The target is a pyridoxamine 5'-phosphate oxidase family protein from Bacillota.

Target sequence: MLTKKFKETLEYEGSVSLTSWGSDNHPHVTGTWISYLHLTNDERILAPAAGMHYLEEDIKVNDTIYLMLGVREVEGKNGYQGIGFRVSAKAKLISSGPDYAMMKEKYPFLRAVLELTPLEVEQLL

Starting antibody Fv, numbered sequentially along each chain: VH: QVQLQQSGPRLVRPSQTLSLTCAISGDYDEDFVYEYSWIRQSPSRGLEWLGRTFYTDEWSDDYAVSVKSRITVNPDTSRNQFTLQLNSVTPEDTALYYCARAGYAKDFAGLGGEYWGQGTLVTVSS VL: QSALTQPASVSGSPGQSITISCTGTSSDSKSWLRMSWYQQHPDKAPKVLLYELSNRQSGVSSRFSGSKSGNTASLTISGLQAEDQADYHCSSSGVSDKQVFGGGTKLTVL

Backbone model:
Amino acid sequence: MLTKKFKETLEYEGSVSLTSWGSDNHPHVTGTWISYLHLTNDERILAPAAGMHYLEEDIKVNDTIYLMLGVREVEGKNGYQGIGFRVSAKAKLISSGPDYAMMKEKYPFLRAVLELTPLEVEQLL
Amino acid sequence: QVQLQQSGPRLVRPSQTLSLTCAISGDYDEDFVYEYSWIRQSPSRGLEWLGRTFYTDEWSDDYAVSVKSRITVNPDTSRNQFTLQLNSVTPEDTALYYCARAGYAKDFAGLGGEYWGQGTLVTVSS
Amino acid sequence: QSALTQPASVSGSPGQSITISCTGTSSDSKSWLRMSWYQQHPDKAPKVLLYELSNRQSGVSSRFSGSKSGNTASLTISGLQAEDQADYHCSSSGVSDKQVFGGGTKLTVL
């Protein structure tokens, strides 16, 4: 599911938007950096969560969230200088275990690790 | 704007406890996680991180291996300050001691600033 | 535990660009997230120049920039000025300790 181009994109810096919503008919948007995303061997994506309180509440109702990310350094479609992706993923917050311990070492400020299991990865650019 | 002001004794005898206080003035933002650190500097060892504490859902402490058995960093958020306690000091603990605070934004993660105190030269001798 | 290696000294003339290296060991491609650079004038506390490898702290001149290649981070100072004469330290996460510092580099402006 995660292509070579997607993995190459993670080697560069950019902002990542994360969008969630529950039953309140109100989307919530938070952000992180591409450099804070850590790809596991089984193609999950880990990110530190220090806030993300609205996202936490939303995923109790709807655990699918959307991410948008892109960088200028990687060639996209039709030779464009830049690449962009939309990702839908199942999200959960974890607070124990080996993935949590590894991420806590890197990001001591986190309260939990956002674990994303990609459902769809769409290259837009 | 953010200033860290250190206070505490400059001379400590061997086997005693070194205690330093770092008072913080300037902005405090509840949407940030703050990391409170102590660092020391000597000609023989250069800059040496000693430890830190920070609050997310609970206070967490990390200490350098070299001092872990002797060190405590205590926050006092009601007074916007934190302290270093280093027990059983020896002349090898003679150094210039610094406090530092780093801020991390809770939503849209990232360092919001790191500021250091002026330094306190502590001499350990009999 | 990781050690960060910096050259002991670097020199340059006003207006030149200089680069200070900081070489470590790391098995983690994201280790540069914890890389910081500090400037320390004589008898003064260190001051943060760059955090997370290349991000400038507020009030730091754009003449200061950071980059990484492999396990080596670099601080570049362009348009060198007399007041840039100082010690420069890098820091990162260590194997056991949450922060480690390089030995420092004395920059002399000729």
């Amino acid at each position: 599911m995660l292509t070579k181009k997607f993995k190459e994109t993670l080697e560069y810096e950019g902002s990542v938007s994360l969008t969630s919503w529950g039953s309140d008919n109100h989307p919530h948007v938070t952000g992180t950096w591409i450099s804070y995303l850590h790809l596991t061997n089984d193609e999950r994506i880990l990110a530190p969560a220090a806030g993300m309180h609205y996202l936490e509440e939303d995923i109790k109702v709807n655990d699918t969230i959307y991410l948008m990310l892109g960088v200028r350094e990687v060639e996209g479609k039709n030779g464009y200088q830049g690449i962009g992706f939309r990702v839908s993923a199942k999200a959960k917050l974890i607070s124990s275990g080996p993935d949590y311990a590894m991420m806590k070492e890197k990001y001591p400020f986190l309260r939990a690790v956002l674990e994303l299991t990609p459902l769809e990865v769409e290259q837009l650019l | 704007q953010v200033q860290l002001q250190q206070s505490g004794p400059r001379l400590v005898r061997p086997s005693q406890t070194l205690s330093l206080t770092c008072a913080i003035s300037g902005d405090y933002d509840e949407d940030f996680v703050y990391e409170y650190s102590w660092i020391r500097q000597s000609p023989s060892r250069g800059l040496e991180w000693l430890g830190r504490t920070f609050y997310t859902d609970e206070w967490s402490d990390d200490y350098a291996v070299s001092v872990k058995s002797r060190i405590t960093v205590n926050p006092d958020t009601s007074r916007n300050q934190f302290t270093l306690q280093l027990n059983s000091v020896t002349p090898e603990d003679t150094a210039l001691y610094y406090c530092a605070r780093a801020g991390y934004a809770k939503d849209f993660a990232g360092l919001g600033g790191e500021y250091w105190g002026q330094g306190t030269l502590v001499t350990v001798s009999s | 535990q990781s050690a960060l290696t910096q050259p002991a000294s670097v020199s340059g003339s006003p207006g030149q660009s200089i680069t200070i290296s900081c070489t470590g060991t790391s098995s983690d491609s994201k280790s540069w997230l914890r890389m910081s650079w500090y400037q320390q004038h004589p008898d003064k506390a260190p001051k943060v120049l760059l955090y997370e490898l290349s991000n400038r702290q507020s009030g730091v001149s754009s003449r200061f920039s950071g980059s990484k290649s492999g396990n080596t981070a670099s601080l570049t100072i362009s348009g060198l000025q007399a007041e840039d004469q100082a010690d420069y330290h890098c820091s990162s996460s260590g194997v056991s300790d949450k922060q480690v510092f390089g030995g420092g580099t004395k920059l002399t402006v000729l």

All structures and binding changes here are computed predictions, not measurements.

Q: What does the heavy-chain swap D107G do to the starting design?

A: It is predicted to diminish binding. In CDR-H3, the aspartate hydrogen-bonds to target T30 and the backbone of target M52. Glycine has no side chain to make such bonds, a likely cost, although the model cannot place this variant reliably. The start remains the running best.

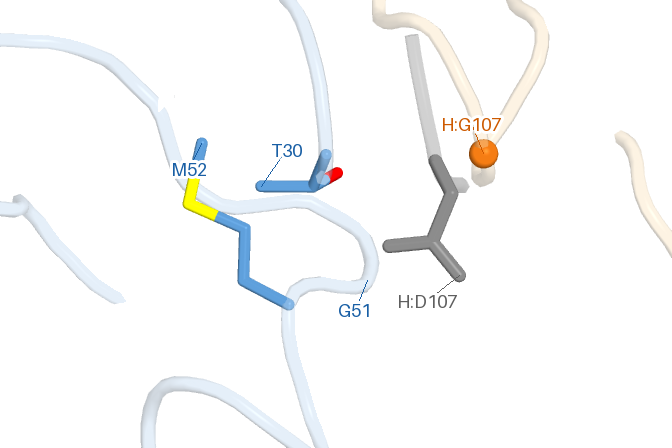
Heavy-chain D107G near target T30, G51 and M52, with the old side chain gray, the new orange and the target blue. Throughout, dashed lines are the polar contacts of just the one model drawn; only those that persist from model to model count as bonds in the text.

Q: What happens when heavy-chain F54I is paired with light-chain L33Y?

A: The pair is predicted to boost binding greatly and becomes the running best. In CDR-H2, the smaller isoleucine keeps phenylalanine's hydrophobic contacts with target P108 and F109 but leaves K104, while nearby heavy-chain T56 gains contact with target L110. In the light-chain framework, leucine lay against target S35, Y36 and Y107, whereas tyrosine meets only Y107 in this model. These contacts do not readily explain the gain, and neither swap can take sole credit.

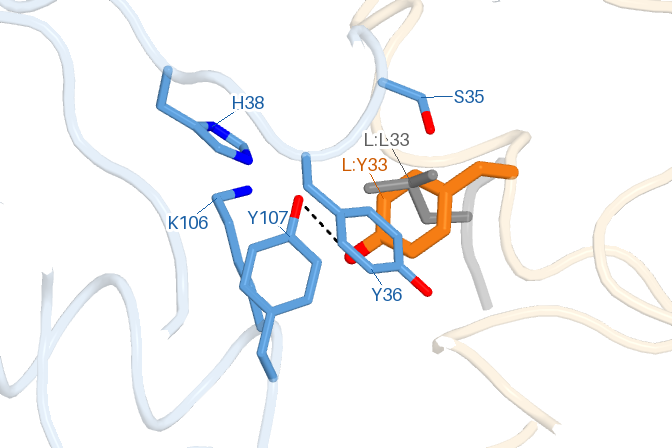
Light-chain L33Y beside target S35, Y36 and Y107.

Q: How does heavy-chain T56N, also in CDR-H2, fare?

A: This swap is predicted to boost binding and is carried forward. Threonine hydrogen-bonded to target K104 and touched F109, L110 and R111. Asparagine stays against target R111, now joined by heavy-chain D57, and hydrogen-bonds to the backbones of target A50 and F109. Its amide can both donate and accept hydrogen bonds, which probably suits it to bridging these loops.

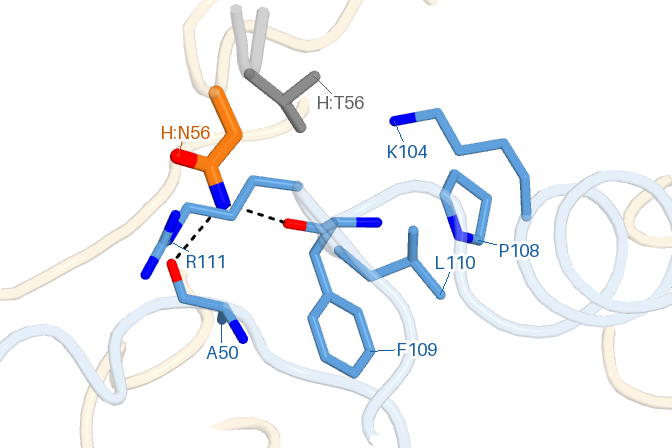
Heavy-chain T56N among target A50, K104, F109 and R111.

Q: What if heavy-chain N56Q lengthens that side chain by one carbon?

A: Glutamine is predicted to diminish binding, so asparagine stays. The position keeps the same partners, but heavy-chain D57 loses contact with target R111. The longer, more flexible side chain may disturb its neighbor or cost more to hold in place.

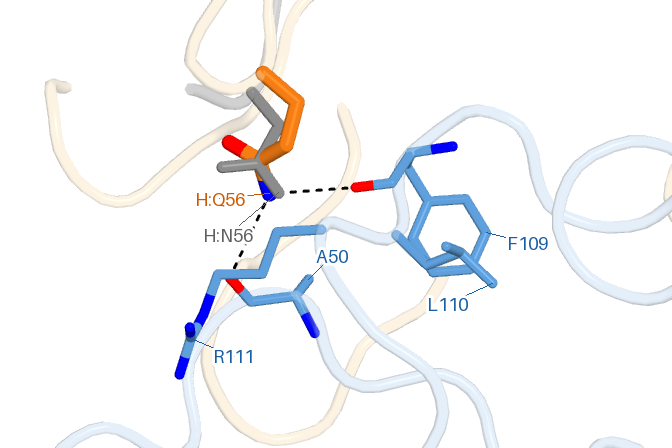
Heavy-chain N56Q with target A50, F109, L110 and R111.

Q: What comes of placing an aromatic ring in CDR-H3 with heavy-chain D107Y?

A: The model predicts diminished binding, and the swap is dropped. Tyrosine lies against target G51 and H53 and hydrogen-bonds to H53, while its backbone bonds to target T30. Aspartate's side-chain bonds to target T30 and M52 are gone, as is a bond from light-chain S29 to target E11. The new contacts apparently do not repay those losses.

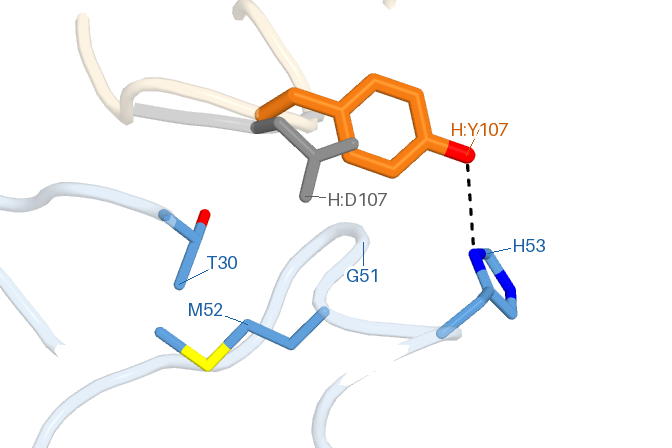
Heavy-chain D107Y near target T30, G51, M52 and H53.

Q: Does removing a hydroxyl with light-chain Y33F matter?

A: Predicted binding is about the same, and tyrosine is retained. In the running best, its ring now rests against target E13 and S35, while phenylalanine meets Y12 and S35. Light-chain K30 also gains contact with target H38. The hydroxyl appears dispensable.

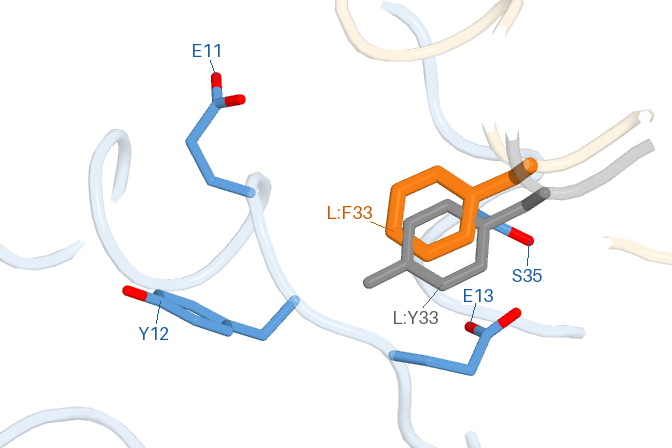
Light-chain Y33F beside target Y12, E13 and S35.

Q: What do light-chain G94A and V95S do together in CDR-L3?

A: They leave predicted binding essentially unchanged and are not kept. Neither original residue holds a steady contact with the target. Nor does alanine, and serine only grazes target E105. Light-chain E52 gains contact with target Y36, to no evident benefit.

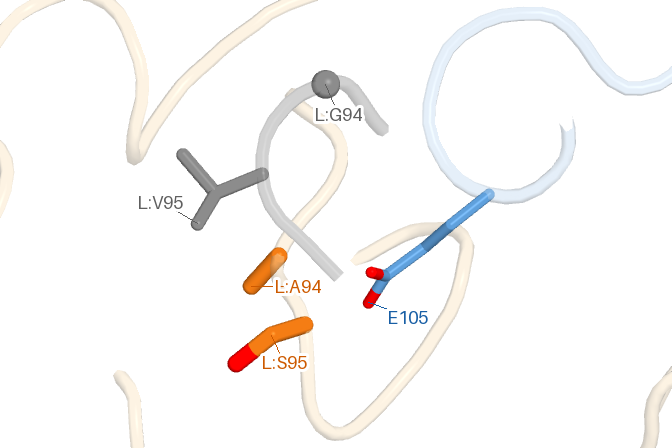
Light-chain G94A and V95S near target E105, with the old binder laid onto the new pose.

Q: How does CDR-H3 respond to heavy-chain K106P?

A: Binding is predicted to hold level, so the running best stands. Proline gives up lysine's contact with target A50 but preserves the backbone-to-backbone hydrogen bond with target G51, suggesting that the main chain matters most here. Bonds from heavy-chain D107 to target M52 and heavy-chain A109 to target W33 also disappear, so not every lost bond carries a visible penalty.

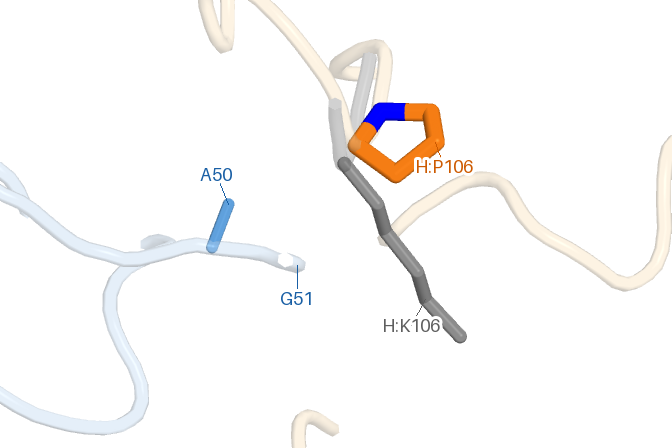
Heavy-chain K106P next to target A50 and G51.

Q: What about a small, neutral, polar side chain, as in heavy-chain D107T?

A: Threonine is predicted to diminish binding and is set aside. It merely brushes target T30 and G31, without aspartate's hydrogen bonds to T30 and M52. The loop's backbone bonds shift too: heavy-chain K106 loses its bond to target G51, while heavy-chain F108 and A109 form new ones to target W33 and Y36, respectively. A hydroxyl seems a poor substitute for the carboxylate.

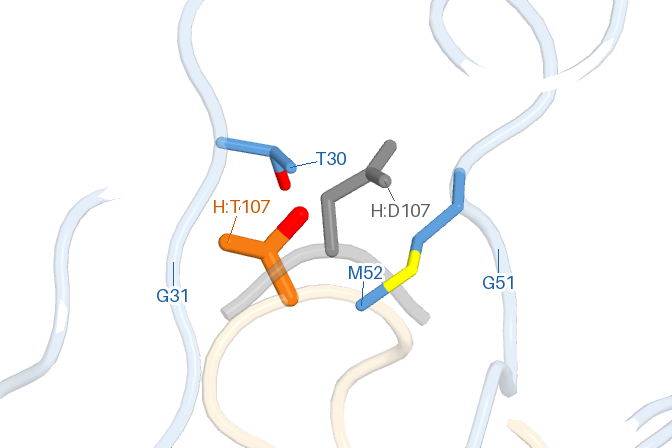
Heavy-chain D107T with target T30, G31, G51 and M52.

Q: What is the effect of heavy-chain N56Y?

A: It is predicted to diminish binding sharply, and asparagine stays. Tyrosine may be too bulky for the place where asparagine bridges target A50 and F109, but its modelled placement is too uncertain to confirm this.

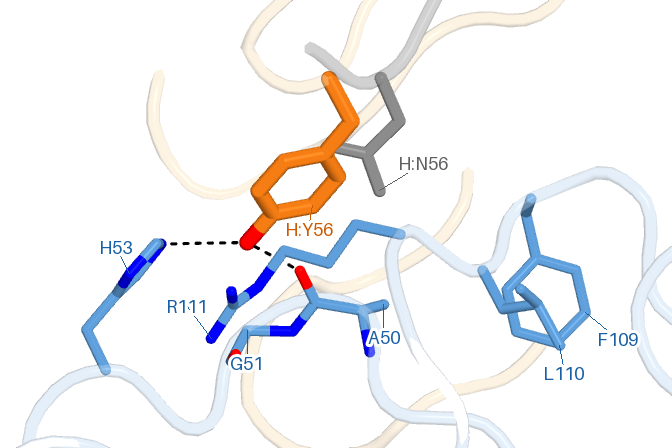
Heavy-chain N56Y near target A50, F109 and R111.

Q: How do heavy-chain N56R and F108L fare together?

A: This trial is predicted to diminish binding greatly, and neither swap is kept. Arginine trades asparagine's bonds for one to the backbone of target P108 and lies along F109, L110 and R111, bringing positive charge close to target K104. Leucine keeps phenylalanine's contacts with target G31, T32 and W33 but loses S15, and its backbone bond moves from G31 to W33. Heavy-chain R52, I54 and D107 lose contacts as well. Repulsion and reduced packing may both contribute, but the trial cannot separate them.

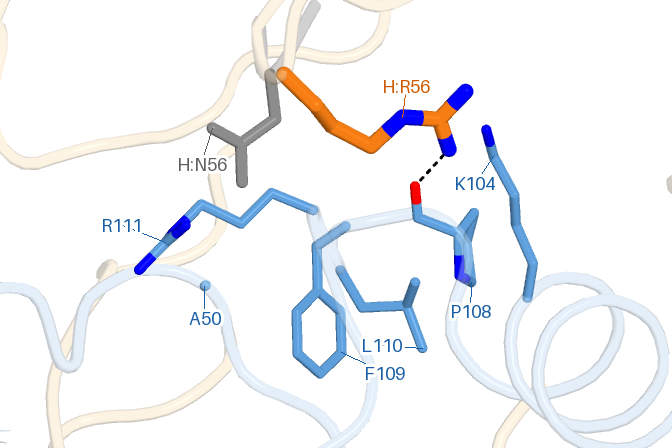
Heavy-chain N56R among target K104, P108, F109 and R111.

Q: What if heavy-chain D107G comes with heavy-chain A109F?

A: The combination is predicted to diminish binding and is left behind. Phenylalanine keeps alanine's backbone bond to target W33 and adds contacts with T32, Y36, P48, A49, A50 and M52. Glycine offers only a backbone bond to target T30. Losing aspartate plausibly outweighs the added packing, though A109F is not tested alone.

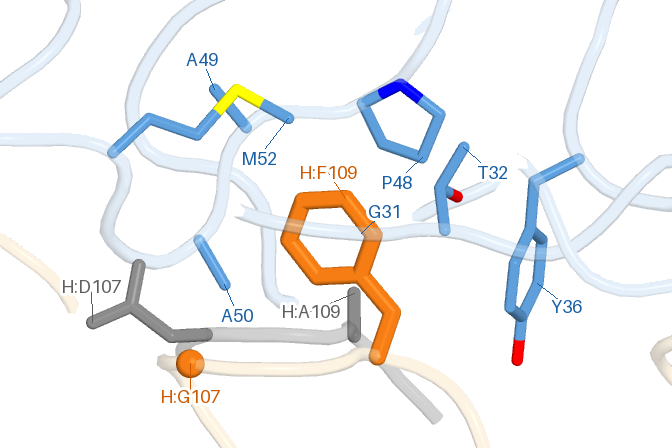
Heavy-chain D107G and A109F near target T32, Y36, P48 and M52.

Q: What follows from the light-chain framework swap R34H?

A: It is predicted to boost binding greatly and joins the running best. Arginine held a positive charge near target K106. Histidine, shorter and mostly neutral, nestles against target S35 and Y36 and hydrogen-bonds to the S35 backbone. Heavy-chain D107 also gains backbone bonds to target T30 and G31, though heavy-chain A109 loses its bond to target W33. Relief of repulsion and a closer fit probably both help.

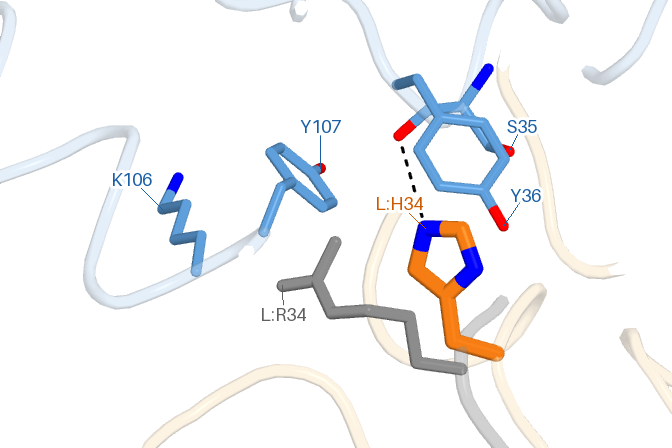
Light-chain R34H with target S35, Y36, K106 and Y107.

Q: With histidine next door, what does light-chain Y33F do?

A: Predicted binding again hardly moves, and tyrosine stays. Phenylalanine keeps the ring's contacts with target Y12, E13 and S35 and adds E11. Light-chain K30 and H34 reach target H38 and Y107, respectively, yet the extra contacts bring no clear advantage.

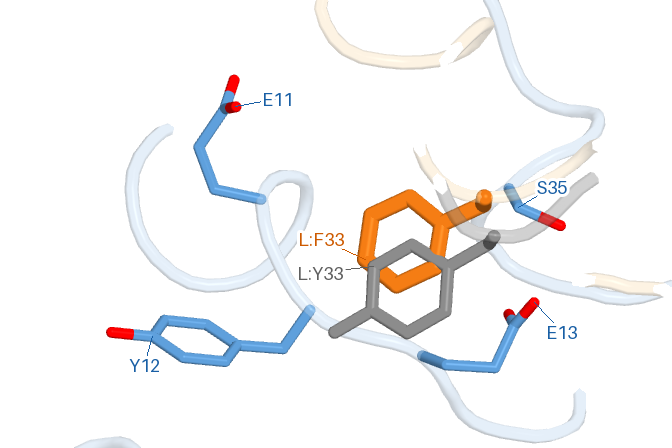
Light-chain Y33F beside target E11, Y12, E13 and S35.

Q: What does light-chain G94A do by itself?

A: It makes no appreciable difference to predicted binding and is not adopted. Neither glycine nor alanine engages the target steadily, so the added methyl group probably has nothing to act on.

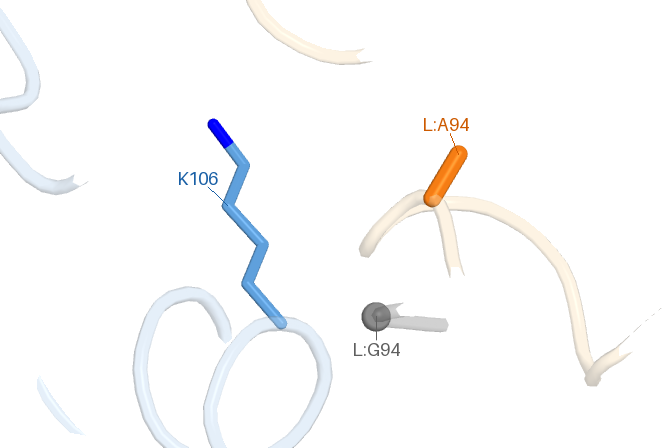
Light-chain G94A shown with target K106.

Q: How does heavy-chain R52W, in CDR-H2, compare with the running best?

A: The two are predicted to bind about equally, so arginine remains. Either side chain leans on target P108, suggesting that this contact needs surface more than charge. Elsewhere, light-chain K98 gains a bond to the backbone of target E105, while heavy-chain I54 loses contact with target F109.

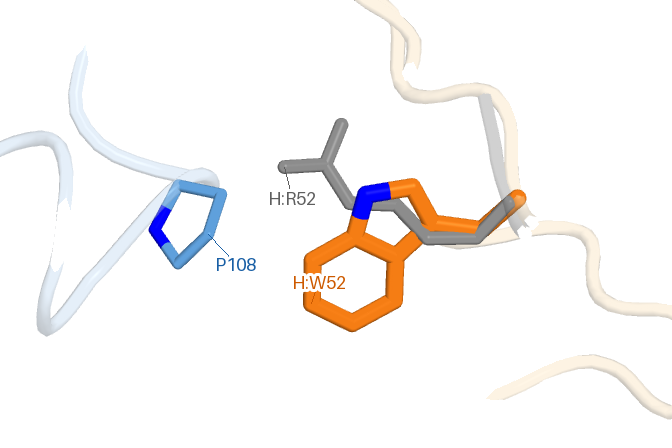
Heavy-chain R52W next to target P108.

Q: What results from combining light-chain S29V and Y33H?

A: Together they are predicted to diminish binding steeply, and both are dropped. In CDR-L1, valine loses serine's faint contact with target E11. Histidine leaves tyrosine's partners, target Y12 and E13, and sits against S35, Y36 and Y107, while light-chain H34 loses its bond to the target S35 backbone. The new histidine may intrude on its neighbor's site, but neither swap is isolated.

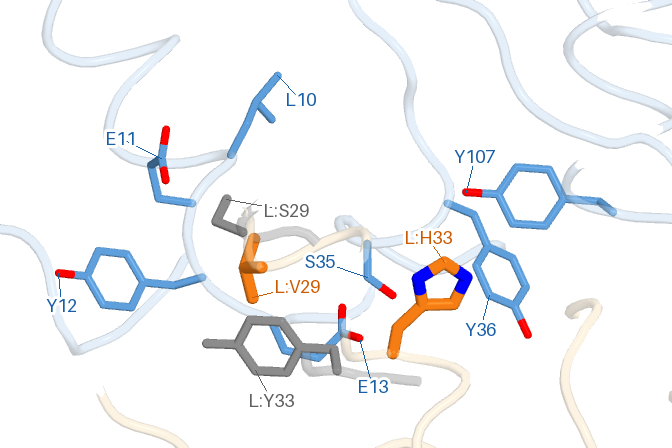
Light-chain S29V and Y33H near target E11, Y12, E13, S35 and Y36.

The best design overall carries heavy-chain F54I and T56N with light-chain L33Y and R34H. It is predicted to bind far better than the start, and its interface is modelled with confidence.

Final sequence: VH: QVQLQQSGPRLVRPSQTLSLTCAISGDYDEDFVYEYSWIRQSPSRGLEWLGRTIYNDEWSDDYAVSVKSRITVNPDTSRNQFTLQLNSVTPEDTALYYCARAGYAKDFAGLGGEYWGQGTLVTVSS VL: QSALTQPASVSGSPGQSITISCTGTSSDSKSWYHMSWYQQHPDKAPKVLLYELSNRQSGVSSRFSGSKSGNTASLTISGLQAEDQADYHCSSSGVSDKQVFGGGTKLTVL

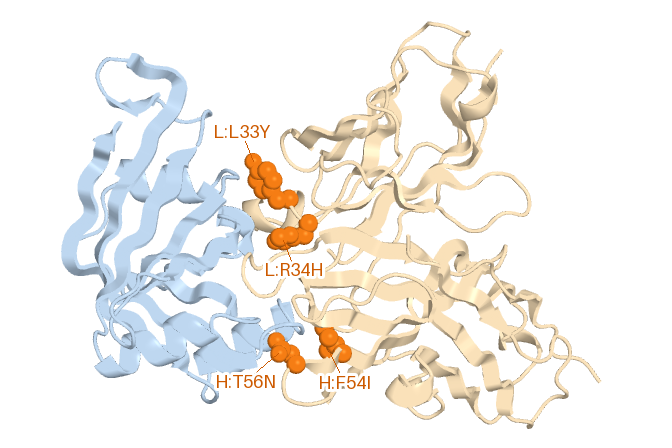
The whole final complex, with the target pale blue, the binder pale orange and the side chains that differ from the start as orange spheres.

On the heavy chain, the predictions favor short polar side chains that can bond to the target's backbone. Heavy-chain D107, at target T30 and M52, outperforms glycine, threonine and tyrosine. Heavy-chain N56, bridging target A50 and F109, outperforms threonine, glutamine and tyrosine. Nonpolar packing surrounds these anchors: heavy-chain F108 covers target S15 and G31 through W33, heavy-chain I54 meets target P108 and F109, and heavy-chain V33 and Y104 also touch target F109.

On the light chain, the predictions favor tyrosine or phenylalanine at position 33, against target Y12, E13 and S35, and histidine at position 34, against target S35 and Y36. Heavy-chain positions 52 and 106 and light-chain positions 94 and 95 tolerate the swaps tried but gain nothing from them. The models argue against arginine close to target K104 or K106, longer side chains at heavy-chain 56, the light-chain S29V and Y33H pair, and giving up heavy-chain D107, even in exchange for more contact.